The target was a bacterial AraC effector-binding domain-containing protein.

Target sequence: MDRPVNIREVDACRIISMTRVVSIDDLGPFIEEAFEVLERLVPGYPALGKTFPFVIYHDGLTAEHDGTVEVCQPFQGTIEDSVLPCGVAVRIVNAHREAWVTVTKAELEYPDIDEIYDDFDTWLEKAGLVRNAAPREVYWADWDTTGMEEPVCDVCFPIA

Starting minibinder sequence: DKKFTSPDFYVIPGVTSKGKYYVVLMFPKEDGDYNYEELRFDKDEFDDLTLEKLEEVYEEARQ

Modelled complex:
């Protein structure tokens, strides 16, 4: 691994999320659509630095295989399930530990992102750790103002 | 735009841009989290799909 791998405790959080099976070509457009929809359902984001949106990859996503992708927005309060569009849910993401690395905007593109995930798998094996849940990408930076070579996101592997 | 409603689990039907039909099932766990199952279908299978069939998948996953 060509960068520091860190470990952190993550508190449980309530999310509103949109889930879809998507191809790699549709991934970017889906994520953009999902955050736009979720923002309308839960007006008023938490203050910067308190909670961040994230994406969970429930199934492997490759050029040859579509994957189940869940776009997640932490929020506070309650929303009635009866008003949610298809594919949108409110649920708790449980407290957990995760190993994580920071990546740049440019590195989120193929092929660099695949190499990062592969290197992360190798690092976990060498460290004697086992990923116990789907990986997630935490988007803590303002996408529109972040440059291509600047850090934008954490790639996170939940561990025991 | 097929919809299913179950009191026991969430059902997310859909079709990809390449015409692949699917259902994602969200099975609640005792700890408040969910297990995800993805089922894929051709169009005829999807058109014939029933909530009863999806409930069978749920019951098998619980065993």
């Amino acid at each position: 691994m060509d960068r520091p791998v860190n470990i952190r405790e993550v508190d449980a959080c309530r999310i509103i999320s949109m889930t879809r099976v998507v191809s790699i070509d549709d991934l970017g457009p889906f994520i953009e659509e999902a955050f736009e929809v979720l923002e309308r359902l839960v007006p008023g984001y938490p203050a910067l630095g308190k909670t961040f949106p994230f994406v969970i990859y429930h199934d492997g996503l490759t050029a040859e295989h579509d994957g189940t992708v869940e776009v997640c927005q932490p929020f506070q309060g309650t929303i009635e399930d009866s008003v949610l569009p298809c594919g949108v849910a409110v649920r708790i993401v449980n407290a957990h530990r995760e190993a994580w690395v920071t990546v740049t905007k440019a590195e989120l593109e193929y092929p660099d992102i695949d190499e990062i995930y592969d290197d992360f798998d190798t690092w976990l094996e060498k460290a004697g750790l086992v990923r116990n849940a789907a990986p997630r990408e935490v988007y803590w930076a303002d996408w529109d103002t972040t440059g291509m070579e600047e850090p934008v996101c954490d790639v996170c592997f939940p561990i025991a | 735009d097929k919809k299913f409603t179950s009191p026991d689990f969430y059902v997310i039907p859909g079709v990809t841009s390449k015409g692949k039909y699917y259902v994602v099932l969200m099975f609640p766990k005792e700890d408040g989290d969910y297990n995800y199952e993805e089922l894929r279908f051709d169009k005829d299978e999807f058109d014939d799909l029933t909530l009863e069939k999806l409930e069978e998948v749920y019951e098998e996953a619980r065993q």

All structures and outcomes described here were computed predictions, and none was measured in an assay.

## Variant 1: Tyr36

Following substitution of binder tyrosine 36 to histidine, the design was predicted to bind more weakly. Tyr36, in the third strand, had packed against target His58 and hydrogen-bonded to target Glu70 and Arg91. Histidine kept the His58 contact but exchanged those bonds for one to target Asp59 and packing on target Thr68. The binder shifted, and its Asp33 lost a salt bridge to Arg91. The smaller ring apparently could not span the same site. The starting design remained the template, meaning the best design so far.

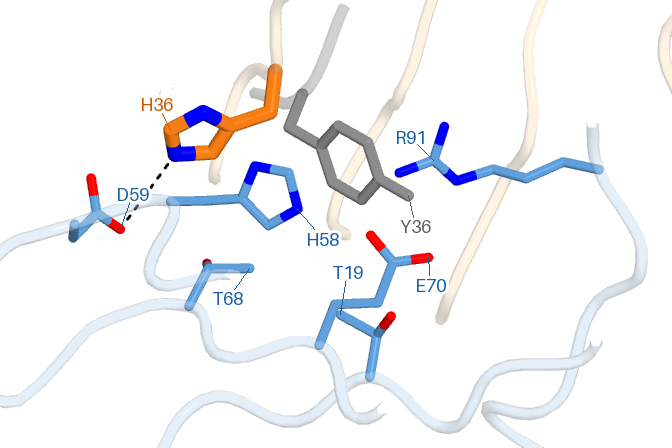
Tyrosine 36 (gray) to histidine (orange), with target residues including His58, Asp59, Glu70 and Arg91 in blue. The close-ups each come from a single predicted structure, whose polar contacts are dashed; only those that persist from model to model count as bonds in the text.

## Variant 2: Asp33

Once aspartate 33 was changed to glutamate, the binder was expected to grip the target more loosely than the template did. This third-strand residue gave up its salt bridge to target Arg91 and instead packed against and hydrogen-bonded to target Asn94. Since the charge was unchanged, the extra methylene probably placed the carboxylate less favorably. Aspartate was kept.

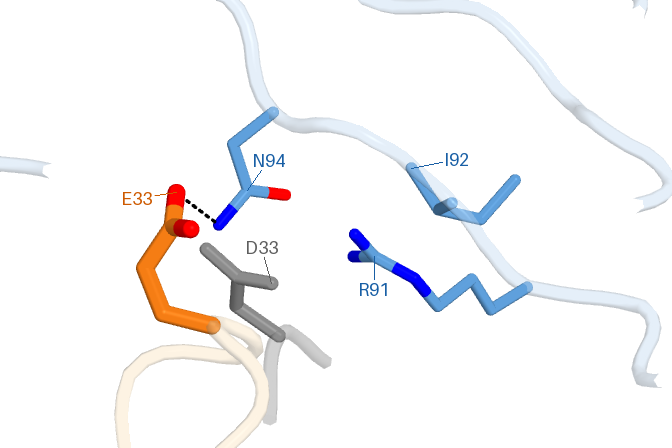
Aspartate 33 to glutamate, beside target Arg91, Ile92 and Asn94.

## Variant 3: Ser17 and Tyr22

Serine 17 to tyrosine and tyrosine 22 to glutamate were introduced together, and the computed consequence for complex formation was a large loss. In the template, Ser17 hydrogen-bonded from a loop to target Asp26, while Tyr22 in the second strand lay against target Val21 and bonded to its backbone. The variant could not be placed reliably on the target, so its contacts were unknown. Either added bulk in the loop or a charge beside valine could have been responsible. Neither substitution was retained.

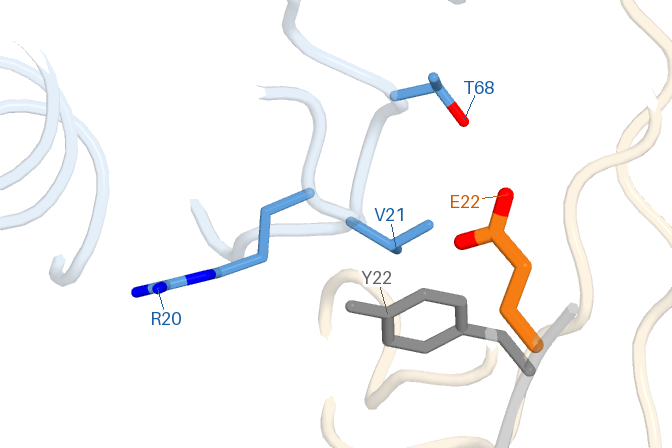
Tyrosine 22 to glutamate, with the variant superimposed on the template's pose near target Arg20, Val21 and Thr68.

## Variant 4: Tyr36

Tyrosine 36 to glutamine was modelled as a probable impairment. Glutamine packed against target His58 and Thr68 but did not reproduce the hydrogen bonds to target Glu70 and Arg91. New contacts from binder Tyr10 to target Ala89 and the Val90 backbone did not make up the difference. A flexible amide seemed a poor replacement for a broad ring, and the template stood.

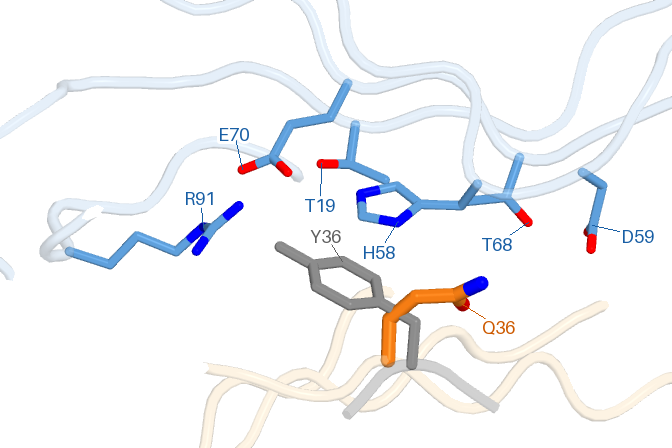
Tyrosine 36 to glutamine, among target residues including His58, Thr68, Glu70 and Arg91.

## Variant 5: Val24

Following substitution of valine 24 to leucine, predicted binding was far weaker. Val24, in the binder's second strand, had rested against target Thr68. No dependable arrangement of the complex emerged with leucine, leaving the cause uncertain. Valine is compact and its beta-branching suits a strand, so the longer leucine may have crowded the interface or disturbed the sheet. Valine stayed in place.

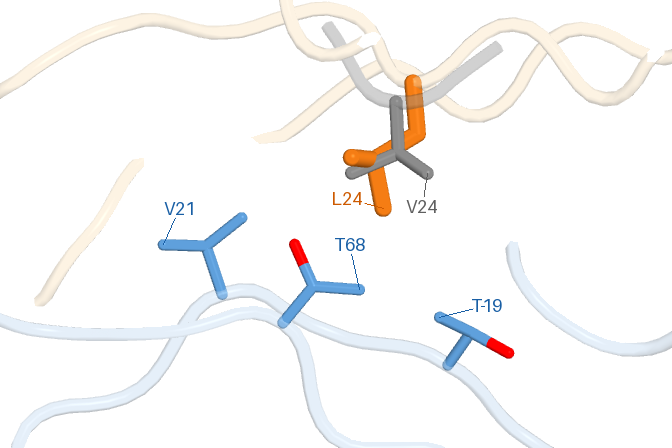
Valine 24 to leucine, near target Thr19, Val21 and Thr68.

## Variant 6: Tyr36

Once tyrosine 36 was changed to threonine, the modelled binder held the target more loosely than the template did. Threonine still reached target His58, but the hydrogen bonds to target Glu70 and Arg91 disappeared, as did the salt bridge from binder Asp33 to Arg91. Binder Tyr10 gained contacts along target Ala89, Val90 and Arg91. Although threonine favors strands, it was probably too small for this site, and it was not adopted.

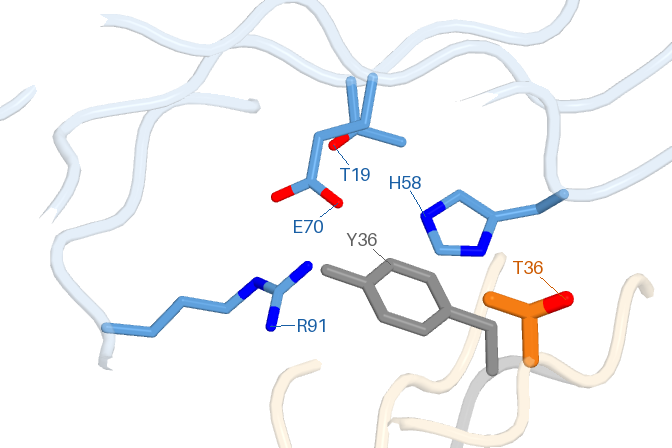
Tyrosine 36 to threonine, with target Thr19, His58, Glu70 and Arg91.

## Variant 7: Tyr36

For tyrosine 36 to phenylalanine, the predicted consequence for complex formation was a gain. Removing the hydroxyl eliminated the hydrogen bonds to target Glu70 and Arg91, but the ring now packed against target Thr19 and Glu70 as well as His58. Binder Met26 gained packing on Arg91, while binder Asp33 lost its salt bridge to that residue.

Taken with the histidine, glutamine and threonine results, this suggested that the site rewarded a large nonpolar ring more than hydrogen bonding. Polar residues still offer carbon surfaces for packing, and a partly buried hydroxyl may not repay the cost of shedding its water. This variant became the template.

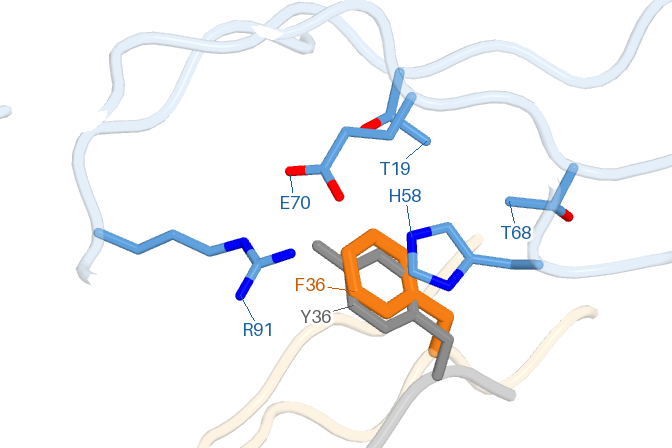
Tyrosine 36 to phenylalanine, among target Thr19, His58, Thr68, Glu70 and Arg91.

## Variant 8: Met26

Methionine 26 to glutamine was computed to be a probable impairment relative to the new template. Met26, in the second strand, had packed against target Ala89 and Arg91, whereas glutamine only grazed these residues and target Thr19. The two side chains are similar in length, so the nonpolar character of methionine was the likely advantage against the alanine methyl group and the arginine's aliphatic stem. Methionine was retained.

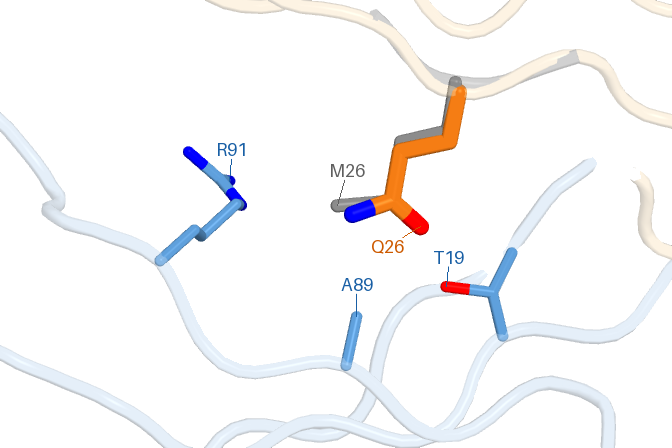
Methionine 26 to glutamine, beside target Thr19, Ala89 and Arg91.

## Variant 9: Asp48

Following substitution of aspartate 48 to glutamate, the design was predicted to bind about as strongly as before. Neither side chain made a persistent target contact from this position in the binder's first helix, consistent with the neutral result of a charge-preserving change. The template was unchanged.

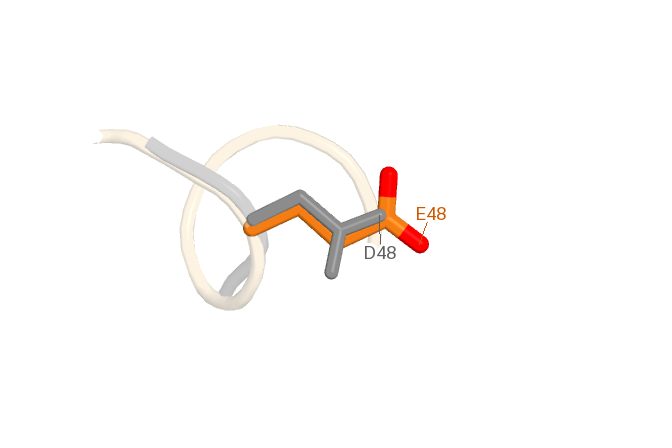
Aspartate 48 to glutamate, with no target residue close enough to be drawn.

## Variant 10: Asp1 and Glu38

Once aspartate 1 to leucine and glutamate 38 to proline were both made, the binder was expected to grip the target more tightly than the template did. Position 1 had no stable target contact before or after. Glu38, in the third strand, had packed against target Val21 and hydrogen-bonded to target Thr68, but it also sat close to the like charges of target Asp59 and Asp66. Proline made only glancing contact with Asp59 and Thr68. Binder Arg40 gained a salt bridge to Asp59, and binder Tyr10 lost a hydrogen bond to target Asp81.

Relief of repulsion at this acidic patch was a plausible explanation, although neither substitution was tested alone and the gain could not be assigned to one. Both were carried forward with Phe36 as the new template.

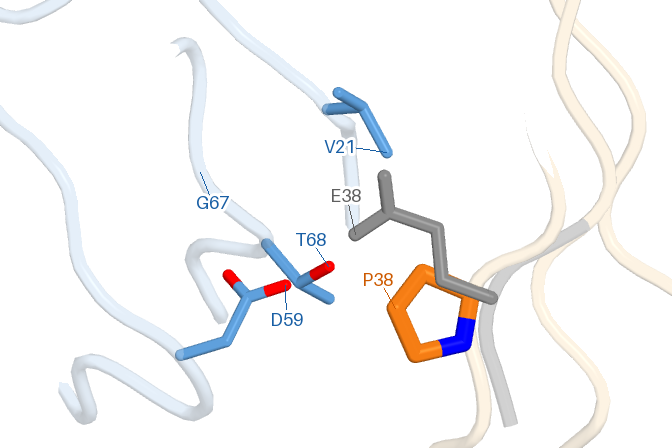
Glutamate 38 to proline, near target Val21, Asp59, Gly67 and Thr68.

## Variant 11: Pro28 and Asp48

Proline 28 to glutamate, combined with aspartate 48 to glutamate, made no appreciable difference to predicted complex formation. Neither position, in the second strand and first helix respectively, engaged the target consistently in either design. The added negative charge was presumably too distant to matter, and the pair was not kept.

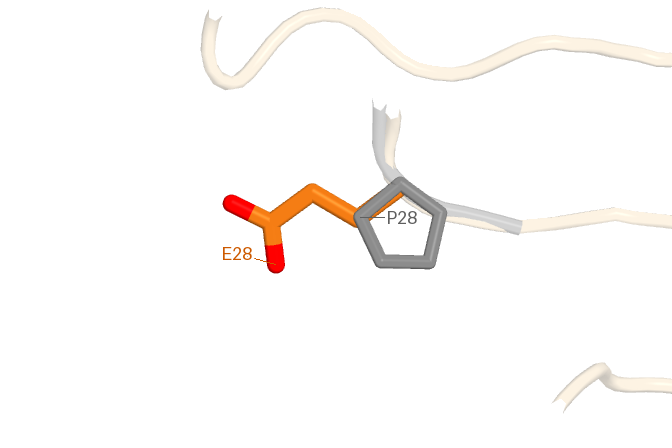
Proline 28 to glutamate, with no target residue within drawing range.

## Variant 12: Tyr34

Tyrosine 34 to tryptophan was modelled as probably neutral. Both rings lay against target Arg91 from the third strand, and binder Asp33 gained a hydrogen bond to target Asn94. Aromatic faces pair well with arginine, and tyrosine apparently supplied enough surface already. It remained in the template.

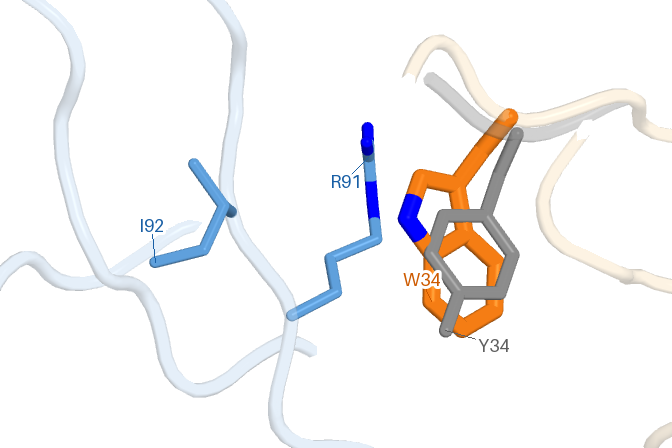
Tyrosine 34 to tryptophan, beside target Arg91 and Ile92.

## Variant 13: Glu56

Following substitution of glutamate 56 to alanine, computed binding was about as strong as before. This position in the binder's second helix formed no lasting target contact with either residue, so its charge appeared dispensable for recognition. The substitution was not carried forward.

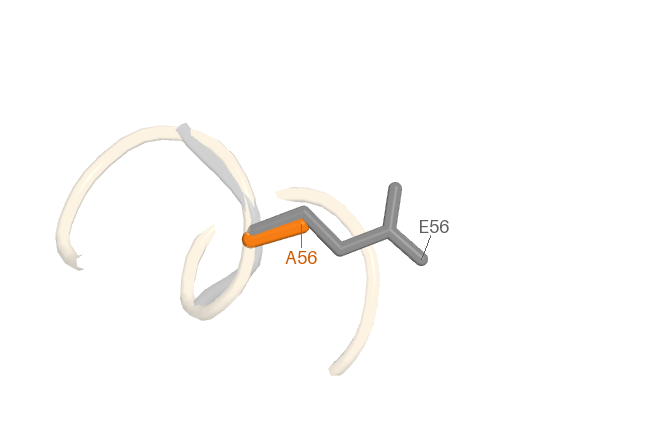
Glutamate 56 to alanine, with no target residue near enough to appear.

## Variant 14: Asp31

Once aspartate 31 was changed to asparagine, the binder was expected to hold the target about as tightly as the template did. This loop residue hydrogen-bonded to target Asn94 through its backbone in both designs, which probably explained the tolerance. Binder Asp33 added packing and a hydrogen bond to Asn94 without evident benefit. The template stood.

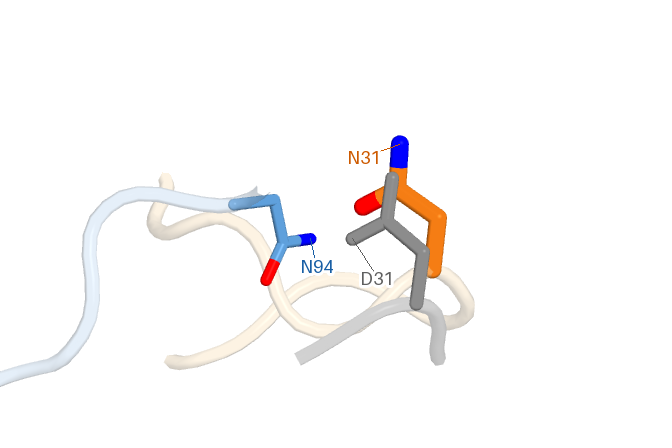
Aspartate 31 to asparagine, next to target Asn94.

## Variant 15: Phe36

For phenylalanine 36 to asparagine, the predicted consequence for complex formation was a large loss. Phe36 had packed against target Thr19, His58, Glu70 and Arg91, and asparagine retained only His58. The binder shifted, losing the packing of its Tyr22 on target Arg20, the bond from its Asp31 backbone to target Asn94, and the salt bridge from its Arg40 to target Asp66. These scattered losses suggested that the ring helped to seat the whole binder. Phenylalanine was kept.

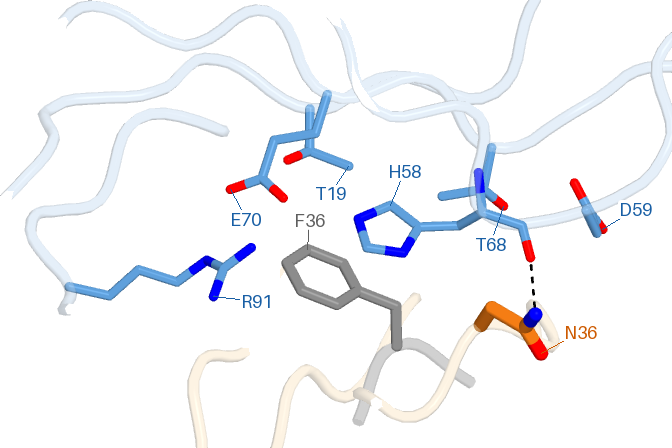
Phenylalanine 36 to asparagine, among target residues including Thr19, His58, Glu70 and Arg91.

## Variant 16: Ser17 and Pro38

Serine 17 to lysine with proline 38 to histidine was modelled as a probable impairment, and a severe one. Lysine replaced the serine's hydrogen bond to target Asp26 with packing and a salt bridge. Histidine packed against target His58, Asp59 and Thr68 and hydrogen-bonded to Thr68, where proline had made little contact. Elsewhere, however, binder Thr16, Tyr22 and Met26 lost their packing on target Val21, Arg20 and Ala89, respectively.

The larger side chains may have gained local contacts at the expense of the wider fit, but their separate effects were unresolved. Neither was retained.

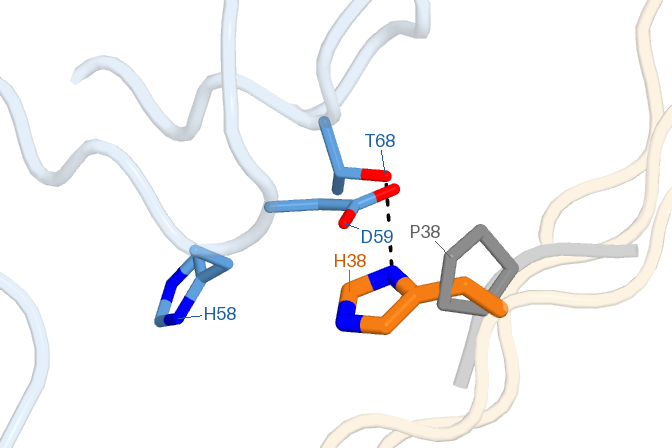
Proline 38 to histidine, with target His58, Asp59 and Thr68.

## Variant 17: Asn35

Following substitution of asparagine 35 to methionine, predicted binding was essentially as strong as before. Neither residue contacted the target steadily, probably because strand side chains alternate in direction and binder Tyr34 and Phe36 faced the interface. Binder Tyr10 and Asp33 gained contacts with target Asp81 and Asn94, respectively, while binder Thr16 lost its packing on target Val21. Asparagine stayed in the template.

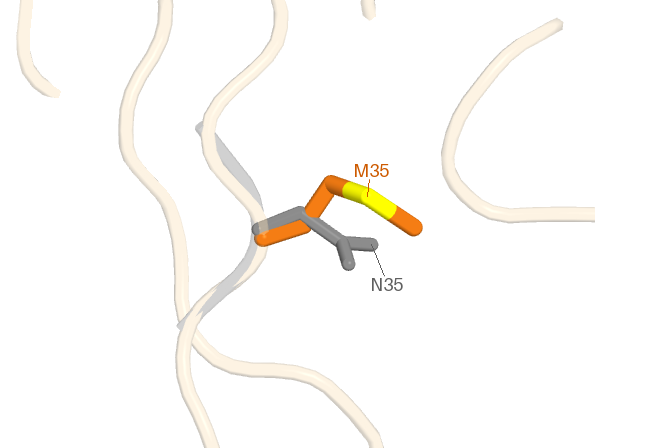
Asparagine 35 to methionine, with no target residue close enough to be shown.

## Variant 18: Tyr22

Once tyrosine 22 was changed to alanine, the modelled binder gripped the target far more loosely than the template did. Tyrosine had covered target Arg20 and Val21, whereas alanine reached only Val21. New contacts from binder Thr16 to target Val22 and from the binder's Ser17 backbone to target Asp26 did not compensate. The broad ring surface appeared important, and its removal might also have contributed to the result of variant 3. Tyrosine was retained.

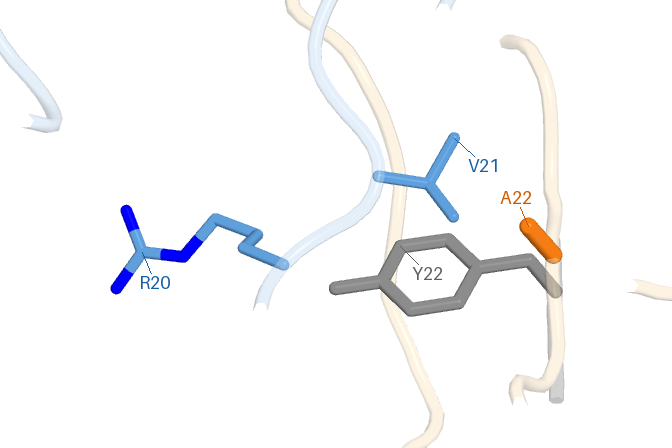
Tyrosine 22 to alanine, beside target Arg20 and Val21.

## Variant 19: Pro13

For proline 13 to alanine, the computed consequence for complex formation was a large loss. Pro13, in the first strand, had packed against Cys86 in a target loop, which alanine scarcely reached. Binder Thr16 also lost its packing on target Val21. Proline may have provided both a nonpolar surface and a backbone constraint that positioned its neighbors. The substitution was not adopted.

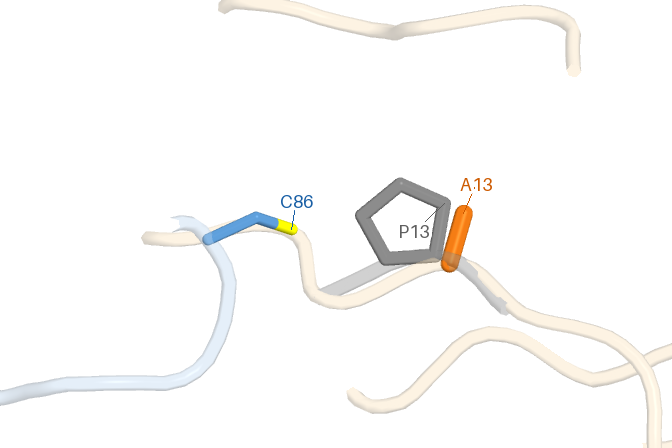
Proline 13 to alanine, next to target Cys86.

## Final design and target preferences

The best design overall was variant 10, which carried aspartate 1 to leucine, tyrosine 36 to phenylalanine and glutamate 38 to proline. It was predicted to bind far more strongly than the starting design, and its interface was modelled with confidence.

Final sequence: LKKFTSPDFYVIPGVTSKGKYYVVLMFPKEDGDYNFEPLRFDKDEFDDLTLEKLEEVYEEARQ

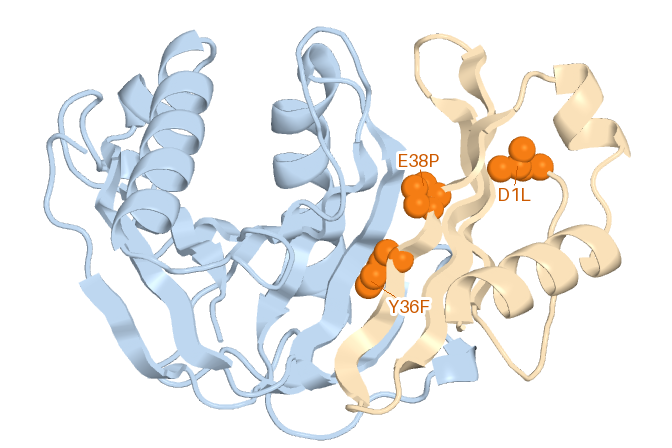
The final complex, with the target in pale blue, the binder in pale orange and the side chains that differ from the start as orange spheres.

The predictions favored a binder that laid closely fitting, largely nonpolar side chains from its strands across the target. At binder position 36, phenylalanine against target Thr19, His58, Glu70 and Arg91 was preferred to tyrosine, and the smaller polar replacements all lost ground. Single substitutions also supported an aromatic ring at 22 against target Arg20 and Val21, proline at 13 against target Cys86, compact valine at 24 against target Thr68, and nonpolar methionine at 26 against target Ala89. Either tyrosine or tryptophan served at 34 against target Arg91. Binder Ile12 and Thr16 added packing but were never varied.

Among the binder's polar residues, the predictions favored aspartate over glutamate at 33, opposite target Arg91. The best design also paired Ser17 with target Asp26 and Arg40 with target Asp59 and Asp66, and had a small, uncharged residue at 38, although positions 17 and 38 were changed only alongside other substitutions and Arg40 was not tested. The substitutions tried at 28, 31, 35, 48 and 56 made little difference. The predictions argued against removing the rings at 13, 22 and 36, lengthening the side chain at 24 or making 26 polar and, more tentatively, against negative charge beside the target's acidic patch or added bulk at 17 and 38.